Designing a minibinder against the bacterial response regulator MprA

The target is MprA, with this sequence: MNTRKKILLVDDDLDLLEQNKLLIESKGYEVITATSGKEGFEVFKKTKPDACVVDLIMEEHDSGFVLCYRIKNDEHGKKIPVFILTSATYDTGFKFGASTSEEREWIKADALIHKPVIIEEFVEKLEAFYELKK

The starting binder has this sequence: SRISRERRAMEYTLQSYRVVKEYKARIREDTGFRLTRAEVIKRMPNAPDWAIDFALEVAEPFRQEQIKLAQ

Backbone model:
Amino acid sequence: MNTRKKILLVDDDLDLLEQNKLLIESKGYEVITATSGKEGFEVFKKTKPDACVVDLIMEEHDSGFVLCYRIKNDEHGKKIPVFILTSATYDTGFKFGASTSEEREWIKADALIHKPVIIEEFVEKLEAFYELKK
Amino acid sequence: SRISRERRAMEYTLQSYRVVKEYKARIREDTGFRLTRAEVIKRMPNAPDWAIDFALEVAEPFRQEQIKLAQ
């Protein structure tokens, strides 16, 4: 039980990356970091984390949705929770997977987490995922 | 702003999915139809390269299935 779960955290904002890393580590997780979608997928493949947390936008020309899609198509990645961090509110008129069942199929994130990260809510979502897999 | 960038990224991601949805429907009616980069650009004329690349990536399994069925 005390095997530390590894969380891959991907964000090109180094200050937020460090803040969120410390916050997640405070709950007993090991945190592995990357600063781009490309590095994020490479690190994911190399380290096979137990969960991924990816920022919605990264570097000029990346999207957390693209990284999430790639992780969830991987044999390991489809078995773990992948969350997207966003500054946009759910009420802005954009709805992840809410408009059609097909769009829900293409948006693979297991949850959206609004910034700033509330660590108790994060742990709750993570443990809920692991409970459902039982 | 970062919020505006997030909205644009989401909009382009949804455009990529819609292009693939159209492709899937089109090949059921016209098995000769091919989704090329030029065809994606025509449907997403101001999209950044990553969104065009994403549409092609998402379409690839269906393109491979189409090729296999043509054999």

All structures and outcomes described here are computational predictions, and none has been tested by experiment.

What does F54T, in the binder's third helix, do to the starting design? It is predicted to impair binding severely. F54 rests against V66 and Y69 on a target helix, whereas the threonine variant cannot be placed on the target with confidence. A small polar side chain probably cannot cover the surface that the ring does. The starting design remains the parent, the best design so far and the basis for the next variant.

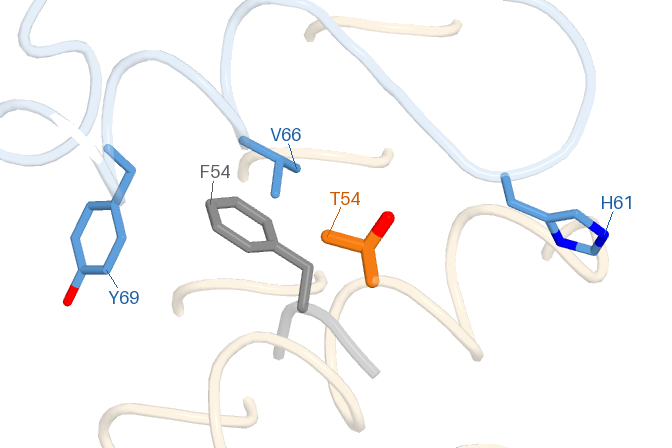
F54T is shown with the old side chain in gray, the new one in orange, and target residues H61, V66 and Y69 in blue. These views use one predicted model apiece and draw its polar contacts as dashes; the text follows the consensus of the predictions, so the two can differ.

How does a charge reversal in the first helix, R7E, fare? It is predicted to improve binding, and this variant becomes the parent. The arginine only grazes the target's T92 and F94, and the glutamate only grazes T92, while elsewhere the binder's E57 comes to lie against target Y69. Such light contacts do not explain the gain, which could reflect the removal of arginine as much as the arrival of glutamate.

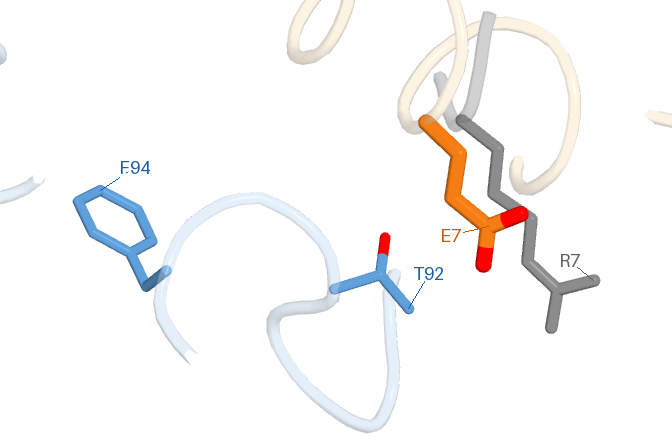
R7E is shown with target residues T92 and F94.

What happens when L14Q puts a polar amide in the first helix? The substitution is predicted to diminish binding, so L14 stays. Leucine touches the target's I107, but glutamine lies against W106 instead. The binder's M10 and T13 also pick up W106, while its Y17 loses a hydrogen bond to that residue's backbone and its K21 loses contact with it. A nonpolar side chain seems better suited to seating the helix on this hydrophobic patch.

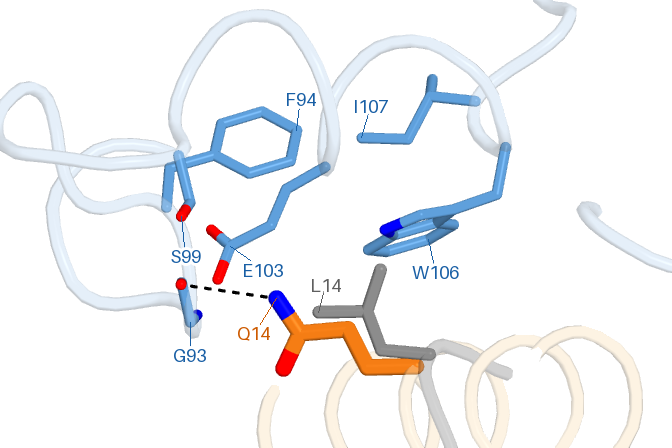
L14Q is shown with target residues including F94, E103, W106 and I107.

And M10Y, one turn earlier on the same helix? This variant is predicted to boost binding and takes over as parent, carrying R7E with it. Methionine contacts the target's F65 and G93, whereas tyrosine reaches F65, F96 and I107, and the binder's L14 gains a contact with target E103. The rigid aromatic ring plausibly fills the space among these hydrophobic side chains better than a slender, flexible methionine.

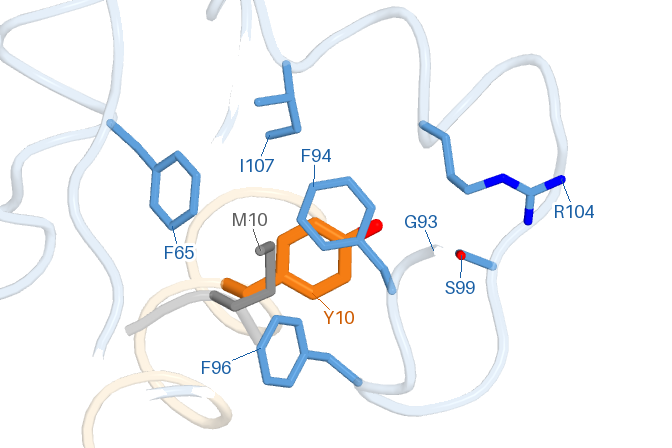
M10Y is shown with target residues including F65, G93, F96 and I107.

Back on the third helix, what is the effect of F54N? It is predicted to diminish binding sharply, and the parent is unchanged. Asparagine still touches the target's V66 but no longer meets Y69, and elsewhere the binder's R2 and E6 lose hydrogen bonds to target S87. Like threonine, a short amide appears to be a poor substitute for a broad nonpolar ring.

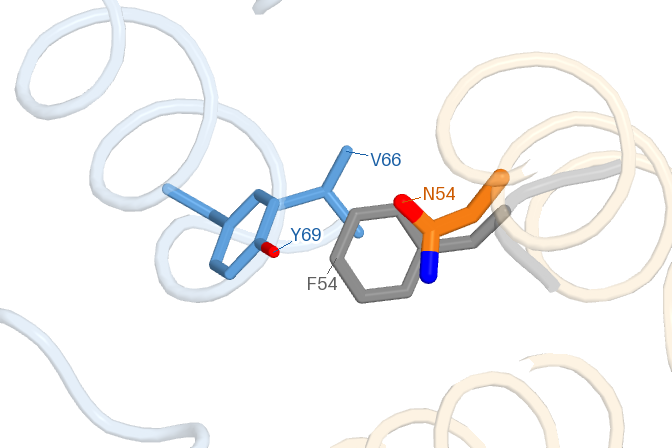
F54N is shown beside target residues V66 and Y69.

What follows if the binder's new tyrosine becomes glutamine, in Y10Q? The change is predicted to impair binding greatly, so Y10 is kept. Glutamine contacts the target's F65 and F94 but gives up F96 and I107, and the binder's R18 slips off target W106. Both side chains can form hydrogen bonds, which suggests that tyrosine's value lies mainly in the ring it offers to its hydrophobic neighbors.

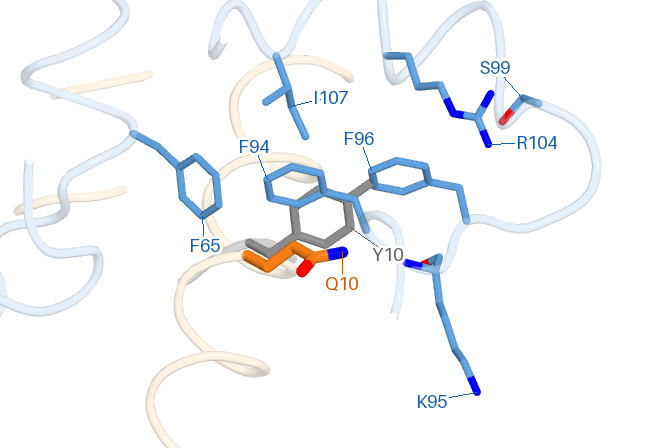
Y10Q is shown with target residues including F65, F94, F96 and I107.

How does the design respond to R18V, farther along the first helix? Valine is predicted to diminish binding by a wide margin and is not adopted. R18 forms a salt bridge with the target's E103 and leans on W106, while valine makes no lasting contact. The binder's L14 also parts from target E103 and I107, and its Y17 from Y69, despite new contacts for its Y10 and E6. Arginine probably suits this spot because it offers both a positive charge for the acid and a long side chain for the ring.

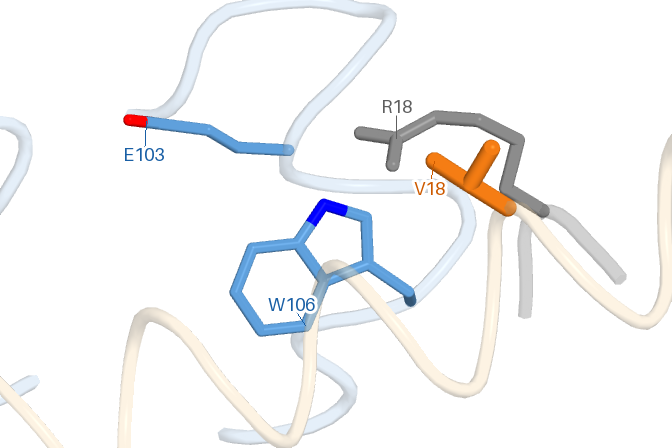
R18V is shown with target residues E103 and W106.

What about a larger aromatic side chain at binder position 10, with Y10W? This is predicted to impair binding, though less than glutamine does, and tyrosine stays. Tryptophan keeps the target's F65 and I107 but trades F96 for L112. Near the binder's N-terminus the polar contacts rearrange, with R2 gaining a salt bridge to target D12 while R2 and E6 lose hydrogen bonds to S87. The site seems to favor a ring of a particular size, and extra bulk may shift the helix.

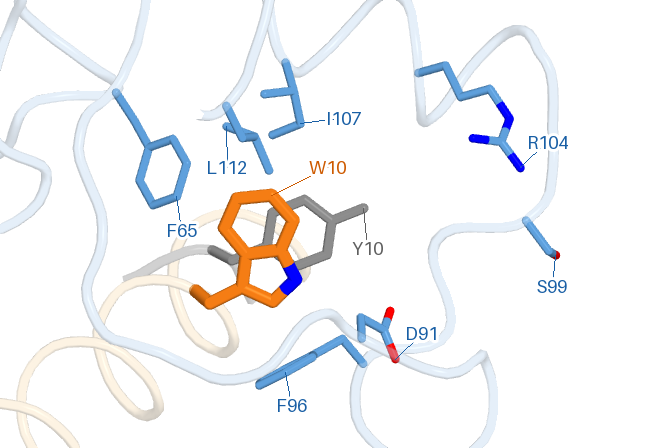
Y10W is shown with target residues including F65, F96, I107 and L112.

What happens if I3L moves a side-chain branch near the start of the first helix? Predicted binding is essentially unchanged, and the parent keeps I3. Isoleucine touches S87 and A88 in a target loop, whereas leucine touches only A88, and the binder's R2 also lets go of S87. These particular contacts apparently contribute little.

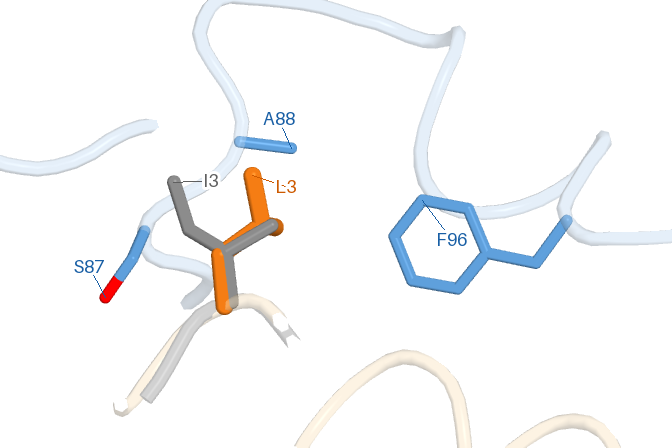
I3L is shown with target residues S87, A88 and F96.

What comes of exchanging one aromatic residue for another in the first helix, with Y17W? The variant is predicted to impair binding severely and is set aside. Y17 lies against the target's Y69 and W106 and hydrogen bonds to the W106 backbone. Tryptophan still touches W106 and makes a hydrogen bond to target E105, but it loses both Y69 and the backbone bond. Tyrosine's shape and hydroxyl probably let it link these two parts of the target in a way that an indole ring cannot.

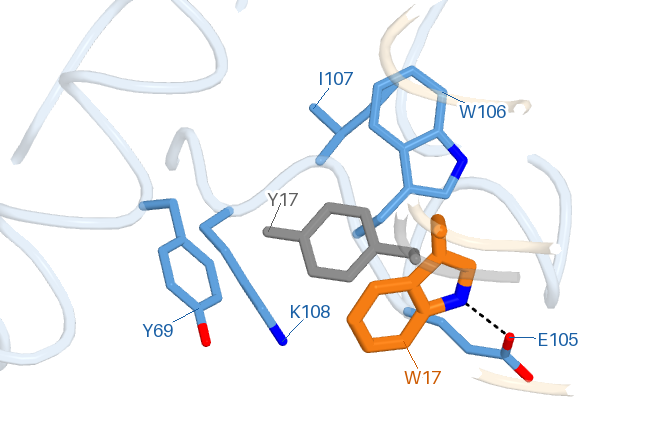
Y17W is shown with target residues including Y69, E105 and W106.

How does E57D, which keeps the negative charge in the third helix, compare with the parent? It is predicted to diminish binding steeply, so E57 is retained. Glutamate lies along the target's Y69 and R70 and forms a salt bridge with R70, but aspartate holds no stable contact with the target. The side chains differ by just one methylene group, so the likely lesson is that this charge helps only when it can reach its partner.

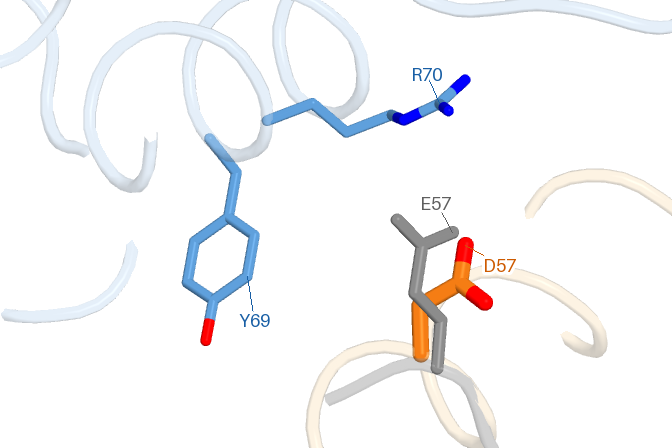
E57D is shown beside target residues Y69 and R70.

One turn farther along that helix, what does P61D do? It is predicted to boost binding, and it joins R7E and M10Y in the new parent. Proline has no persistent contact with the target, whereas aspartate hydrogen bonds to the target's Y69 and N73. These bonds extend the interface along the target helix and probably outweigh the binder's R2 losing its hold on target S87. Replacing proline, which lacks a backbone amide hydrogen, may also steady the binder's helix.

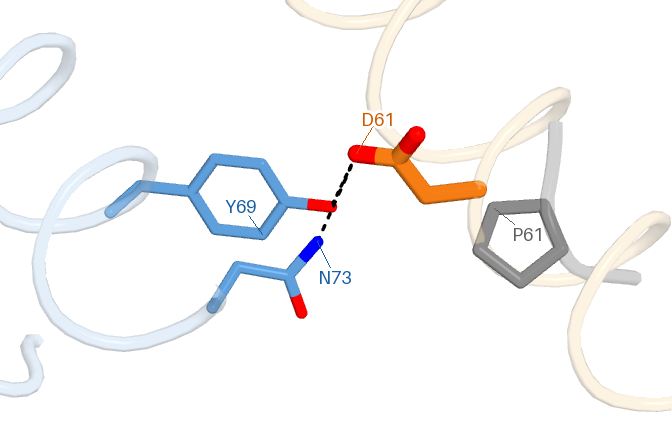
P61D is shown with target residues Y69 and N73.

What if E7M removes the charge at binder position 7? The substitution is predicted to leave binding about where it is, and E7 stays. In the current parent the glutamate rests against the target's F96, and methionine does the same. A negative charge therefore seems unnecessary here, and the earlier gain from R7E may owe more to losing the arginine.

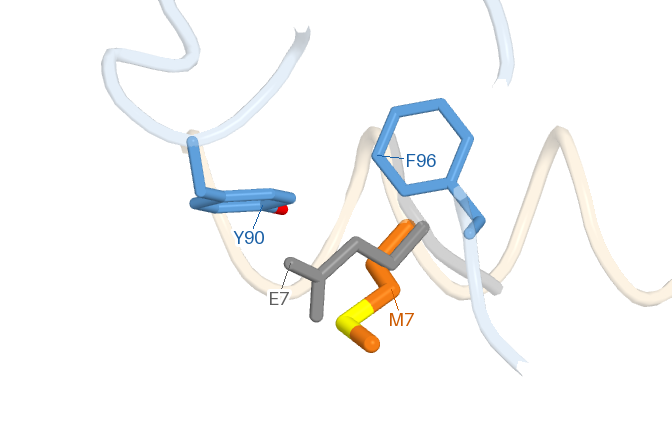
E7M is shown with target residues Y90 and F96.

And if E7D keeps that charge on a shorter side chain? Predicted binding again holds about level, leaving the parent as it is. Aspartate loses the target's F96 and only brushes T92 and G93, while the binder's I3 gains a contact with target A88. The same shortening is very costly at binder position 57, presumably because it breaks a salt bridge there, and E7 has none with the target to break.

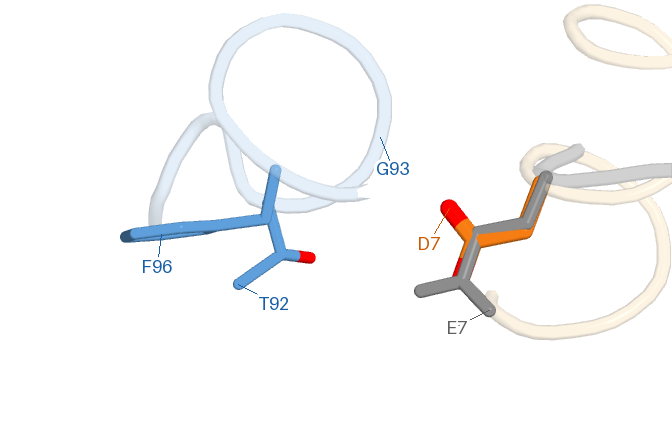
E7D is shown with target residues T92, G93 and F96.

How does a branched hydrophobic residue fare in the third helix, with F54I? It is predicted to impair binding heavily, and F54 is kept. Isoleucine touches the same target residues, V66 and Y69, so the list of partners does not account for the loss. Taken with the threonine and asparagine variants, the result suggests that hydrophobicity alone is insufficient and that the size and flat face of phenylalanine matter.

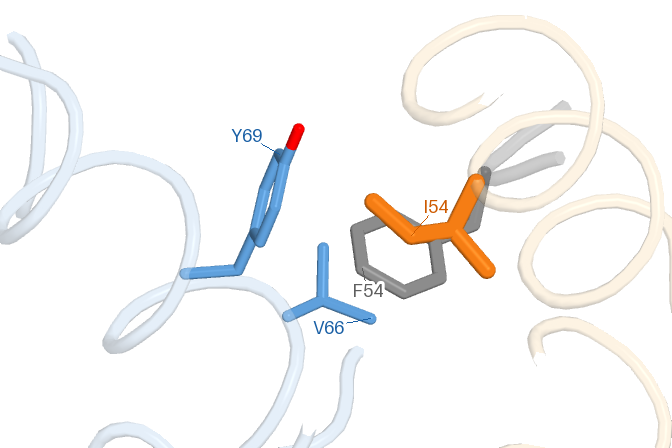
F54I is shown beside target residues V66 and Y69.

What does I3A do by trimming a side chain in the first helix to a methyl group? It is predicted to make no appreciable difference to binding, and I3 stays. Isoleucine rests on the target's S87, while alanine has no consistent partner. Together with the leucine variant, this suggests that binder position 3 carries little of the interface.

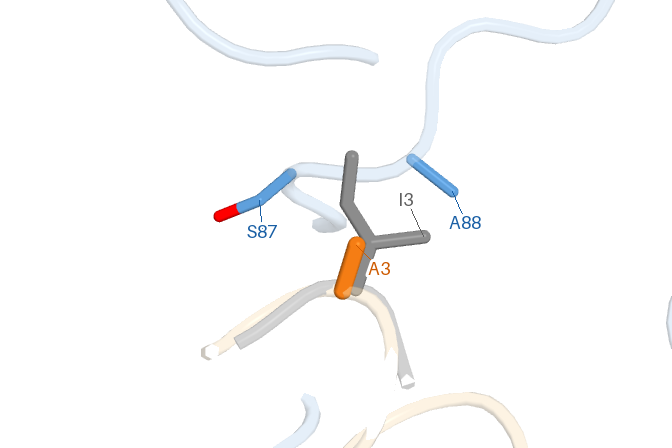
I3A is shown with target residues S87 and A88.

What is the effect of V58K, in the third helix? Lysine is predicted to diminish binding drastically, so valine remains. Both residues touch the target's Y69, but contacts on the binder's first helix shift. Its Y17 trades the hydrogen bond to the target's W106 backbone for one to E105, its R18 leaves W106, and its K21 loses a salt bridge with E102. A long, charged side chain may fit poorly beside Y69 and unsettle the way the whole binder sits.

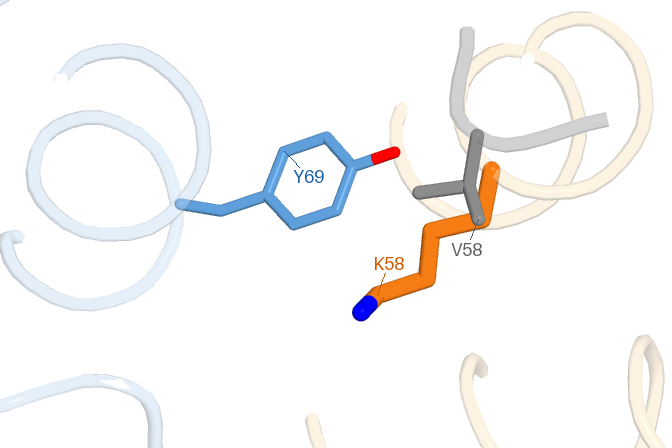
V58K is shown with target residue Y69.

What happens when E11Y adds an aromatic ring to the first helix? This variant is predicted to impair binding and is not carried forward. Neither glutamate nor tyrosine keeps a regular contact with the target, so the contacts leave the result unexplained. An effect on the binder's own helix or overall charge is possible.

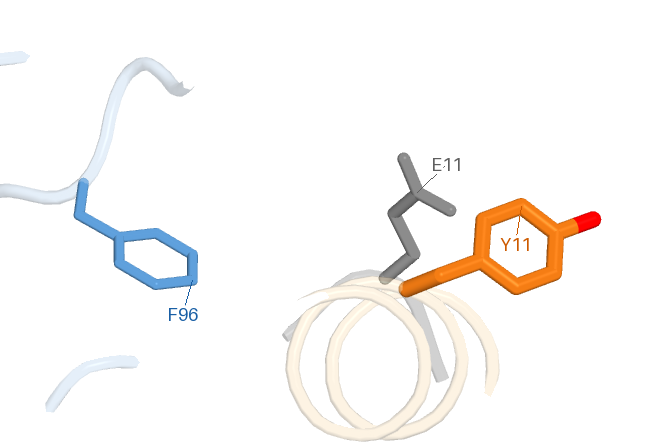
E11Y is shown with target residue F96.

The best design overall combines R7E, M10Y and P61D. Together they are predicted to improve binding greatly over the starting design, and the interface is modelled with confidence. Its sequence is: SRISREERAYEYTLQSYRVVKEYKARIREDTGFRLTRAEVIKRMPNAPDWAIDFALEVAEDFRQEQIKLAQ

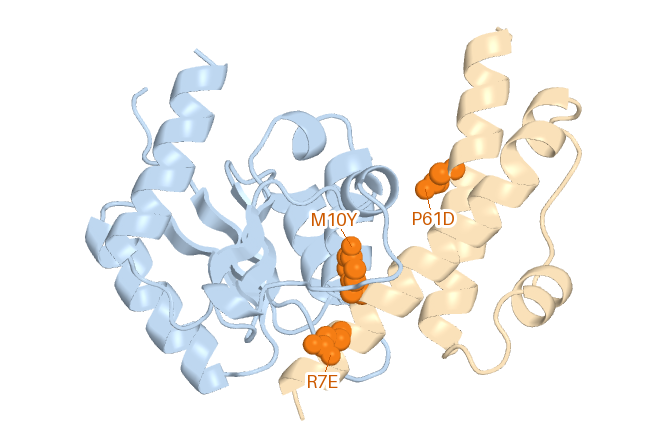
The final complex is shown with the target in pale blue, the binder in pale orange, and the side chains from R7E, M10Y and P61D as orange spheres.

So what does MprA want from a binder? On the binder's first helix, the predictions favor tyrosine at position 10, among the target's F65, F94, F96 and I107, and another at position 17, touching target Y69 and hydrogen bonding to the W106 backbone. They also favor a nonpolar leucine at 14 and a long, positive arginine at 18, which meets target E103 and W106. The binder's R2 and K21 form salt bridges with target D55 and E102, respectively, and its E6 hydrogen bonds to T86 and S87, though no variant tests those positions directly.

On the third helix, the predictions favor a phenylalanine ring at 54 against the target's V66 and Y69, a glutamate at 57 long enough to reach R70, a compact nonpolar valine at 58 beside Y69, and an aspartate at 61 to hydrogen bond with Y69 and N73. Binder positions 3 and 7 are more tolerant, apart from arginine at 7. The choices the predictions argue against are tryptophan in place of either interface tyrosine, glutamine at 10 or 14, tyrosine at 11, smaller nonaromatic residues at 54, lysine at 58, and side chains at 18 or 57 that give up their salt bridges.